Reading a minibinder interface, swap by swap

The target is a bacterial glycoside hydrolase family 57 N-terminal domain-containing protein: MGFIKIKLKKRKDIVKFNFLYSLHQHLGWPRSDKYNPEQIYIYTTDDLFDINKKVLFRIKNWVSFDII

The starting binder is a 93-residue minibinder: SSKRLKRLRKVLRKSLKRLNKRLSRIKKDDGDDRDDLLDELAGDATAAFRDIMDEAFDIERDEPSARREVRRFMRRAFNMFLRLIDKIQDLIN

Modelled complex:
């Protein structure tokens, strides 16, 4: 169990990111930081990290963010 | 032709109609809870879209001959819900 951390360029893109990420069932659990909501922690299992990274690169077509 | 897909097209139309009506009511709301209502609407739109896509995946699995129509439907549904999500996002401060 671990996480992938991303930082959205625009805070309000949380809505669009969550919509796009939710299209992929069973990949993980995205949680925004309470005080910096543009920072999203995606909790997932080790065997799903590569799939998550591929999905995140596809989401970059619609939402600007950095994987940190 | 797929009867399940015809029913799912109706579900898509009705879901978007209901969600757009809620959006219109929220846009007229001058109250302090407007952004909370928009967040709730975005969550409900996301859940509705996931339910529609889950059924579409089941139809594709169960009726392989309908795969082309199902994939076209999924692309259309995705674009329609993305436009709704963009509208909601643009209204949130």
């Amino acid at each position: 169990m671990g996480f992938i951390k991303i930082k959205l360029k625009k805070r309000k893109d949380i809505v669009k990111f969550n919509f796009l990420y939710s299209l992929h069932q069973h990949l993980g659990w995205p949680r925004s930081d309470k005080y910096n909501p543009e920072q999203i922690y995606i909790y997932t299992t080790d065997d799903l990290f590569d799939i998550n990274k591929k999905v995140l690169f596809r989401i970059k077509n619609w939402v600007s963010f950095d994987i940190i | 032709s797929s009867k399940r897909l015809k029913r799912l097209r109706k579900v898509l139309r009705k879901s978007l109609k209901r969600l757009n009506k809620r959006l219109s009511r929220i846009k007229k709301d001058d109250g302090d809870d407007r952004d909370d209502l928009l967040d709730e609407l975005a969550g409900d739109a996301t859940a509705a879209f996931r339910d529609i896509m889950d059924e579409a995946f089941d139809i594709e699995r169960d009726e392989p001959s309908a795969r082309r129509e199902v994939r076209r439907f999924m692309r259309r549904a995705f674009n329609m819900f993305l436009r709704l999500i963009d509208k909601i996002q643009d209204l949130i401060n």

The site is a helical stretch of the target from Arg11 to Gln25, together with Trp62. Hydrophobic Val15, Phe19, Leu20 and Leu23 form its middle, with Lys12, Asp13 and Lys16 toward one end and Ser22 and Gln25 toward the other. The binder meets it with its second and third helices. All structures and binding changes here are computed, and none is measured in a laboratory. Swaps always name binder residues, and each variant is built on and compared with the current lead, initially the starting binder.

Is the predicted effect of p.Arg50Ala + p.Asp86Asn on affinity positive, negative, or null? Negative. In the starting binder, Arg50 on the second helix grazes target Ser22, and Asp86 on the third forms a salt bridge with target Lys16. The variant cannot be placed reliably on the target. Neutralizing Asp86 is a plausible cause, but the two swaps are not separated.

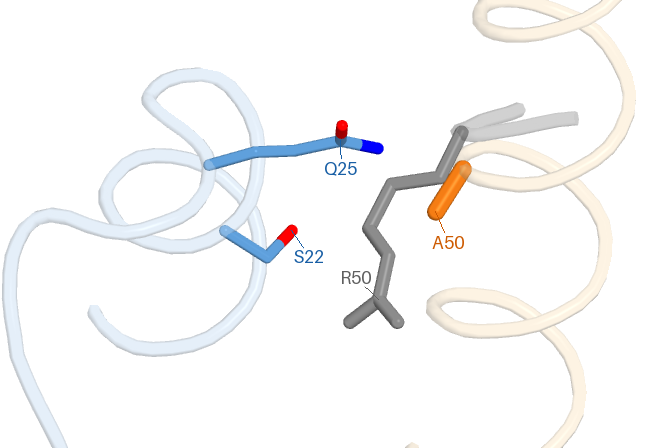
The p.Arg50Ala swap near target Ser22 and Gln25, with the old side chain gray, the new one orange and target residues blue. Each close-up shows one of several predicted models, with close polar atoms joined by dashes; a bond that most other predictions lack is treated as absent in the text.

Does p.Asp39Thr + p.Gln89Val impair binding? No, it improves predicted binding, and both swaps enter the current lead. On the second helix, Asp39 only brushes target Val15, and threonine keeps no consistent contact. On the third, Gln89 hydrogen-bonds to target Asp13 and the backbone of Lys16. Valine gives up those bonds but still lies against target Lys12 and Val15, and it gains a backbone hydrogen bond to Lys12. Binder Ile92, in the loop beyond, now also rests on Lys12 and forms a backbone hydrogen bond with it. The smaller, nonpolar residue may let this end settle better, though Thr39 could contribute.

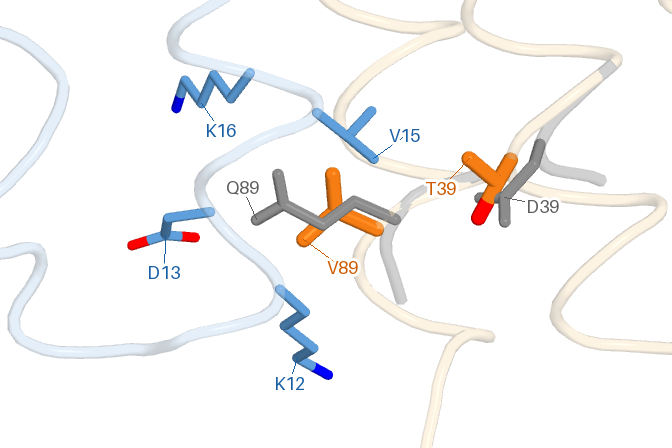
The p.Gln89Val and p.Asp39Thr swaps, with target Lys12, Asp13, Val15 and Lys16.

Briefly: p.Phe78Tyr + p.Asp86Thr and binding? Predicted to impair it severely. Phe78, on the third helix, sits among target Phe19, Leu20, Leu23 and Trp62. Tyrosine brings a hydroxyl to that greasy patch, while threonine cannot keep Asp86's salt bridge to target Lys16. Either could hurt, and no trustworthy complex emerges to tell us which.

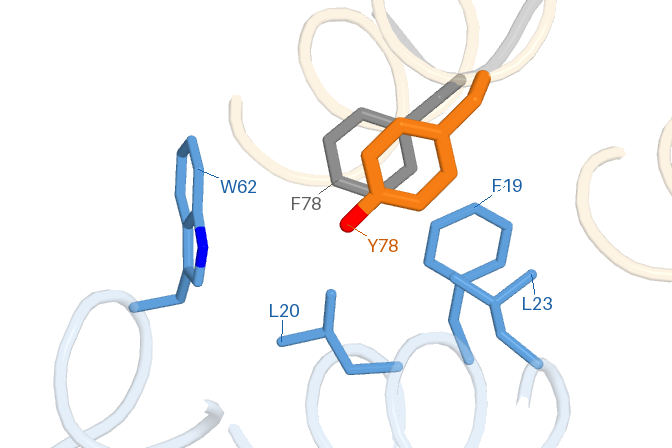
The p.Phe78Tyr swap, with target Phe19, Leu20, Leu23 and Trp62.

Is p.Phe57Arg positive, negative, or null for affinity? Positive, by prediction, and it joins the current lead. Phe57, on the second helix, has no lasting contact with the target. Arginine reaches target Gln25, while binder Arg50 stops leaning on that residue. A long, polar side chain probably suits this polar edge better than an unengaged aromatic ring.

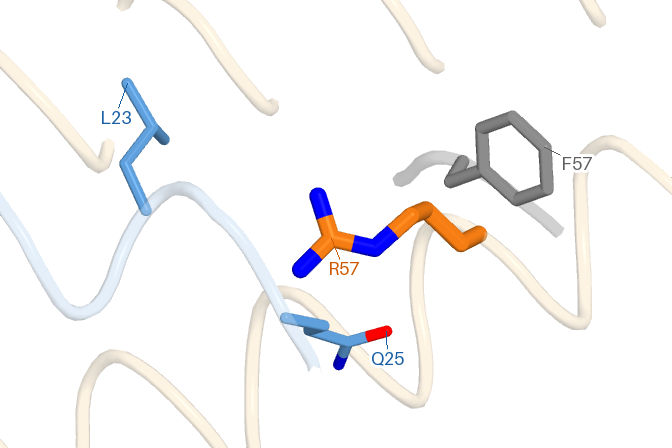
The p.Phe57Arg swap, with target Leu23 and Gln25.

Does p.Phe78Tyr alone impair binding? Yes, modelled binding is impaired. Tyrosine keeps the contacts with target Phe19 and Leu20 and adds Leu23. Elsewhere, binder Met53 reaches Leu23, and Arg50 gains a hydrogen bond to target Gln25 as Asp54 loses one. Added contacts need not mean a better design: the likely cost is a hydroxyl in hydrophobic surroundings.

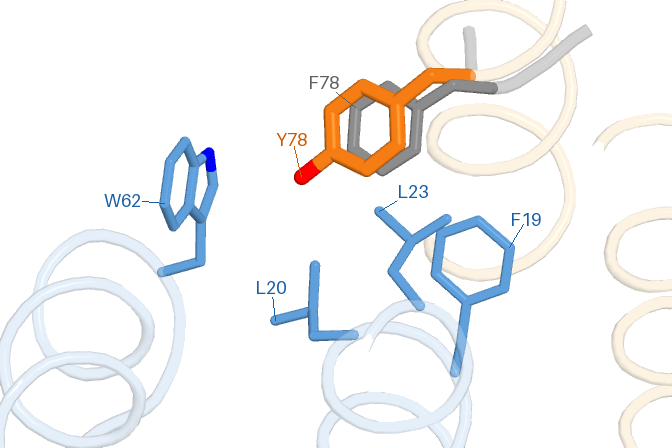
The p.Phe78Tyr swap, with target Phe19, Leu20, Leu23 and Trp62.

What about p.Thr46Ser + p.Asp86Glu and binding? The pair is predicted to impair it. Thr46, on the second helix, skims target Asn18, Phe19 and Ser22, whereas serine rests against Phe19. Glu86 preserves the salt bridge and also lies along target Lys16. These contacts do not explain the loss, but keeping the charge at 86 evidently guarantees nothing.

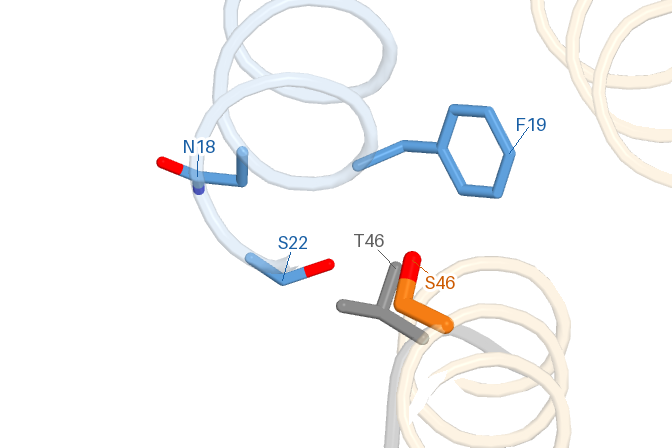
The p.Thr46Ser swap, with target Asn18, Phe19 and Ser22.

Is the effect of p.Leu82Phe + p.Ile92Val positive, negative, or null? Strongly negative for predicted affinity. Leu82, on the third helix, contacts target Phe19, and Ile92 holds target Lys12. The variant has no dependable docked arrangement. A rigid ring may crowd the center of the interface, although the shortened residue 92 cannot be cleared of blame.

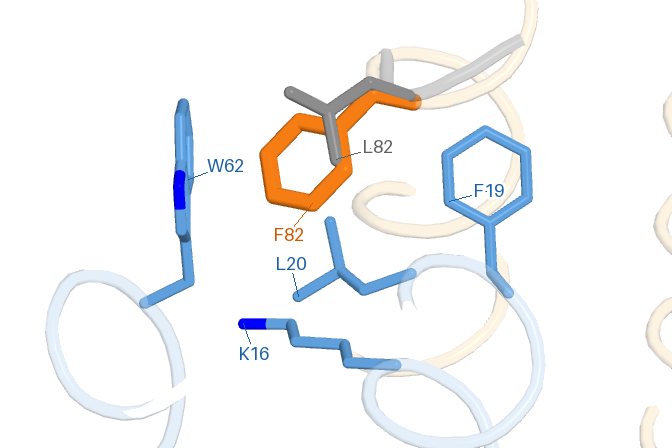
The p.Leu82Phe swap, with target Lys16, Phe19, Leu20 and Trp62.

Does p.Arg57Gln + p.Ile92Ser impair binding? Yes, and the computed loss is large. Glutamine only grazes target Gln25, where arginine makes fuller contact. Serine retains both the contact and the backbone hydrogen bond with target Lys12, but offers much less nonpolar surface to the lysine's hydrocarbon stem. Weakening at either end of the site could be responsible.

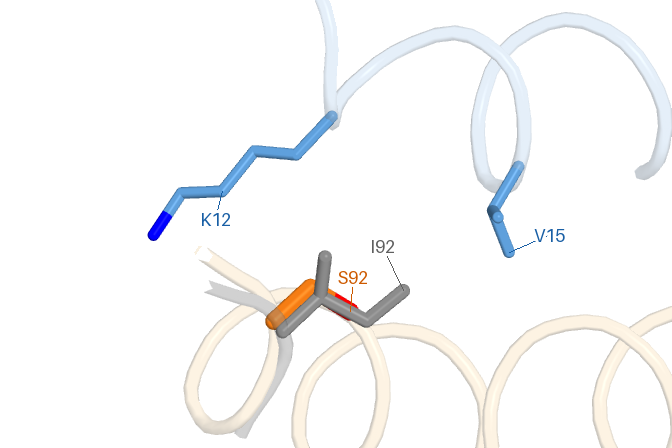
The p.Ile92Ser swap, with target Lys12 and Val15.

Briefly: p.Ala42Ile and binding? Greatly impaired, in the prediction. Ala42, on the second helix, sits against target Val15, and with isoleucine the binder finds no convincing position. Presumably there is room for a methyl group but not for a bulky, branched side chain.

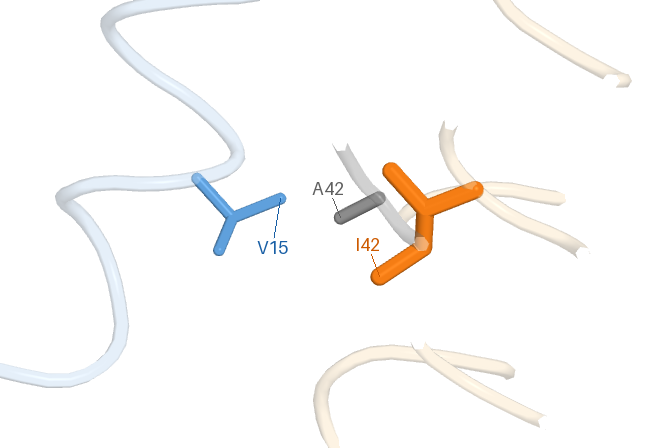
The p.Ala42Ile swap, with target Val15.

Is p.Leu82Ile positive, negative, or null for affinity? About null, as modelled, so the current lead keeps leucine. Isoleucine touches target Lys16, Leu20 and Trp62 as well as Phe19, yet the wider reach brings no clear gain. This position seems to accept a differently branched aliphatic residue of the same size.

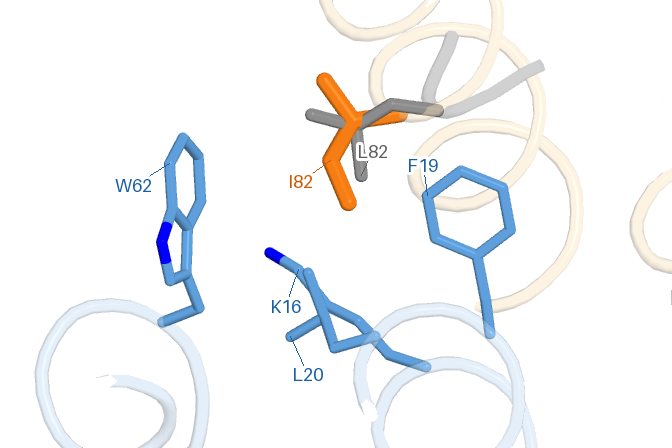
The p.Leu82Ile swap, with target Lys16, Phe19, Leu20 and Trp62.

Does p.Phe81Leu impair binding? Yes, predicted binding falls sharply. Residue 81, on the third helix, meets target Phe19 in both designs, so its partner alone does not explain the fall. The broad aromatic ring may cover Phe19, or support the binder's own helices, in a way leucine cannot.

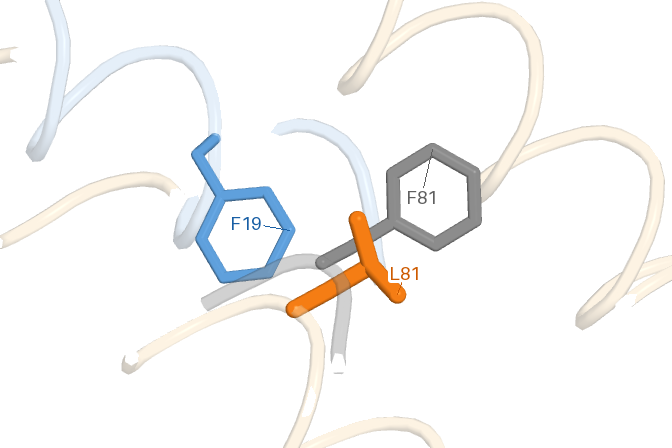
The p.Phe81Leu swap, with target Phe19.

And p.Asp54Asn + p.Asp90Trp? No appreciable effect on binding is predicted, and neither swap is kept. On the second helix, Asn54 preserves aspartate's hydrogen bond to target Gln25 and adds some packing, suggesting that this bond needs no charge. On the third, residue 90 is at the fringe of target Lys12, whether aspartate or tryptophan.

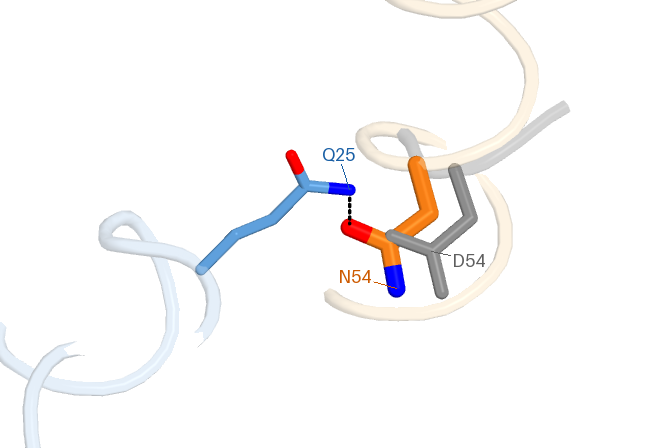
The p.Asp54Asn swap, with target Gln25.

Is the effect of p.Asp54Gln + p.Phe81Glu positive, negative, or null? Heavily negative for computed affinity. Gln54 loses the hydrogen bond to target Gln25, while binder Arg50 gains one to the backbone of target Ser22. Glu81 still touches target Phe19, but puts a charge against a nonpolar ring. Since even leucine fares badly at 81, glutamate is the likelier culprit, though it is not tested alone.

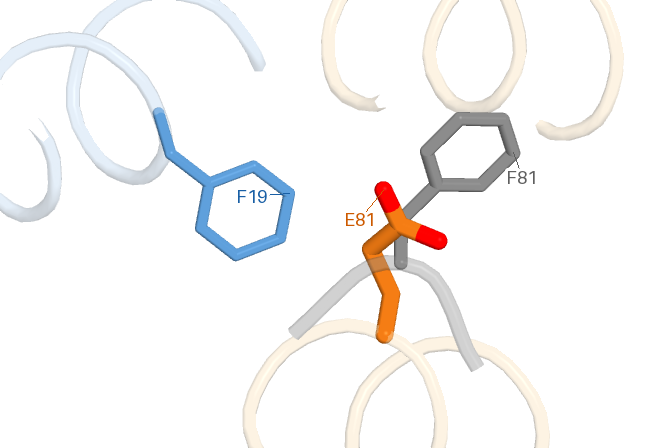
The p.Phe81Glu swap, with target Phe19.

Does p.Leu82Val + p.Ile92Met impair binding? No; predicted binding is left about intact, and the current lead stands. Valine keeps target Phe19 and adds Trp62. Methionine loses the backbone hydrogen bond to target Lys12 but lies against both Lys12 and Val15. Binder Asp54 also loses its bond to target Gln25. Nonpolar contact may compensate, or these particular bonds may matter little.

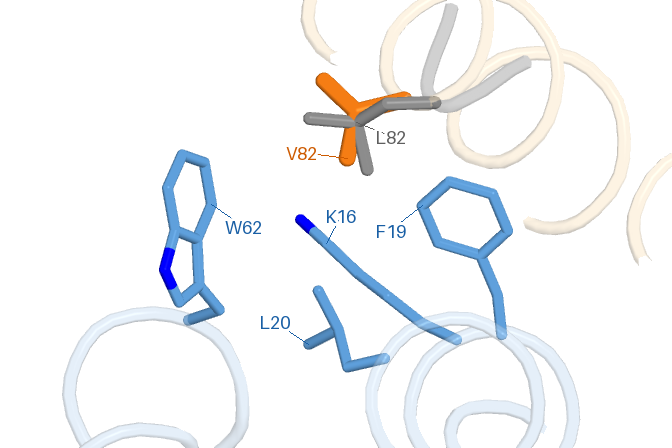
The p.Leu82Val swap, with target Lys16, Phe19, Leu20 and Trp62.

Briefly: p.Phe49Ile + p.Phe78Tyr and binding? A large predicted loss. On the second helix, Ile49 meets target Phe19 and Leu23 just as phenylalanine does, but with a smaller surface. Tyr78 keeps target Leu20 and trades Phe19 for Leu23. Tyrosine alone does less harm, so removing the ring at 49 probably adds to the damage.

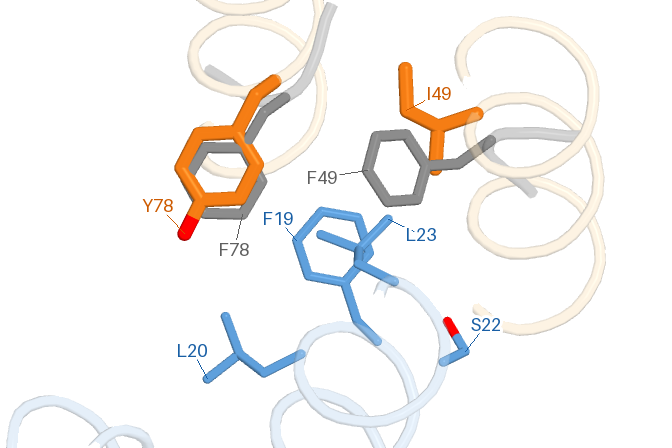
The p.Phe78Tyr and p.Phe49Ile swaps, with target Phe19, Leu20, Ser22 and Leu23.

Is p.Thr39Tyr + p.Asp90Glu positive, negative, or null for affinity? Positive in the prediction, and both swaps pass into the current lead. Tyrosine reaches target Val15, which threonine does not steadily touch, and binder Arg50 gains contact with target Gln25. Glu90, like aspartate, only skirts target Lys12. Covering more of Val15 is the more evident explanation, but the pair shares the credit.

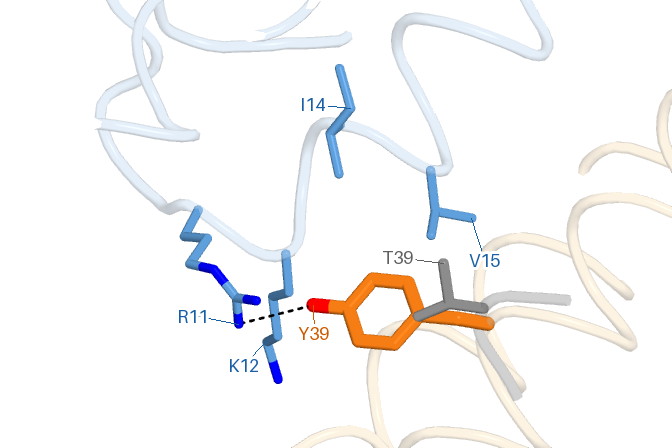
The p.Thr39Tyr swap, with target Arg11, Lys12, Ile14 and Val15.

Does p.Arg50Lys impair binding? No; modelled binding is essentially unchanged, and arginine stays. Lysine still lies against target Gln25 but lacks arginine's hydrogen bond to it. That bond appears dispensable when a long, positively charged side chain remains.

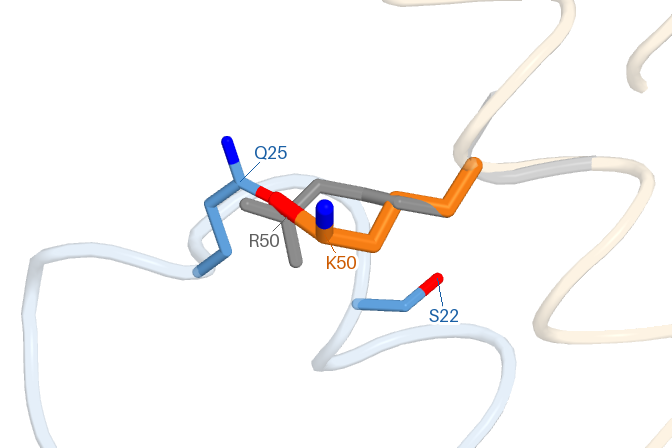
The p.Arg50Lys swap, with target Ser22 and Gln25.

The best design overall carries p.Asp39Tyr + p.Phe57Arg + p.Gln89Val + p.Asp90Glu. It is predicted to bind far better than the starting binder, with a confidently modelled interface. Its sequence is: SSKRLKRLRKVLRKSLKRLNKRLSRIKKDDGDDRDDLLYELAGDATAAFRDIMDEARDIERDEPSARREVRRFMRRAFNMFLRLIDKIVELIN

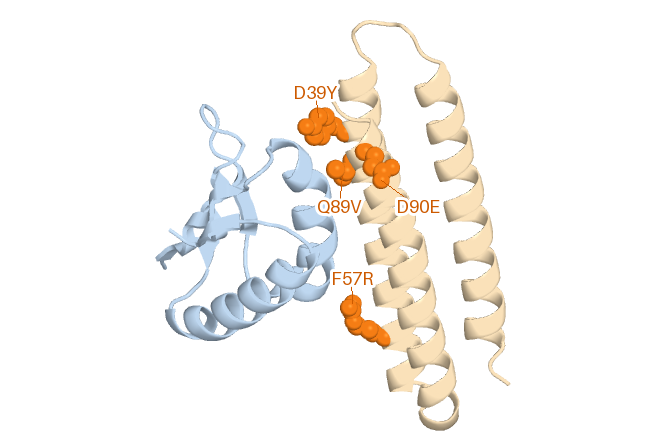
The whole final complex, with the target pale blue, the binder pale orange and side chains that differ from the start as orange spheres.

So what does this target want? The predictions favor a hydrophobic center around target Phe19, Leu20 and Leu23, supplied by binder Phe49, Phe78 and Phe81. An aliphatic residue suits 82, where leucine, isoleucine and valine all appear workable, and Ile85, never varied, spans target Val15, Lys16 and Phe19. Around target Val15 and Lys12, they favor a small alanine at 42, tyrosine at 39, valine at 89 and a sizeable nonpolar residue at 92, with the evidence for 39, 89 and 92 coming from paired swaps.

At the polar margins, they favor keeping Asp86 opposite target Lys16, although it is never changed alone, and arginine or lysine at 50 beside target Gln25. Arginine is preferred to phenylalanine at 57, even though it is not among the steady contacts of the final complex. Position 90 looks permissive. The predictions argue against bulk at 42, a hydroxyl on the ring at 78 and loss of the ring at 81, and, less certainly, against a smaller residue at 49 or an aromatic one at 82.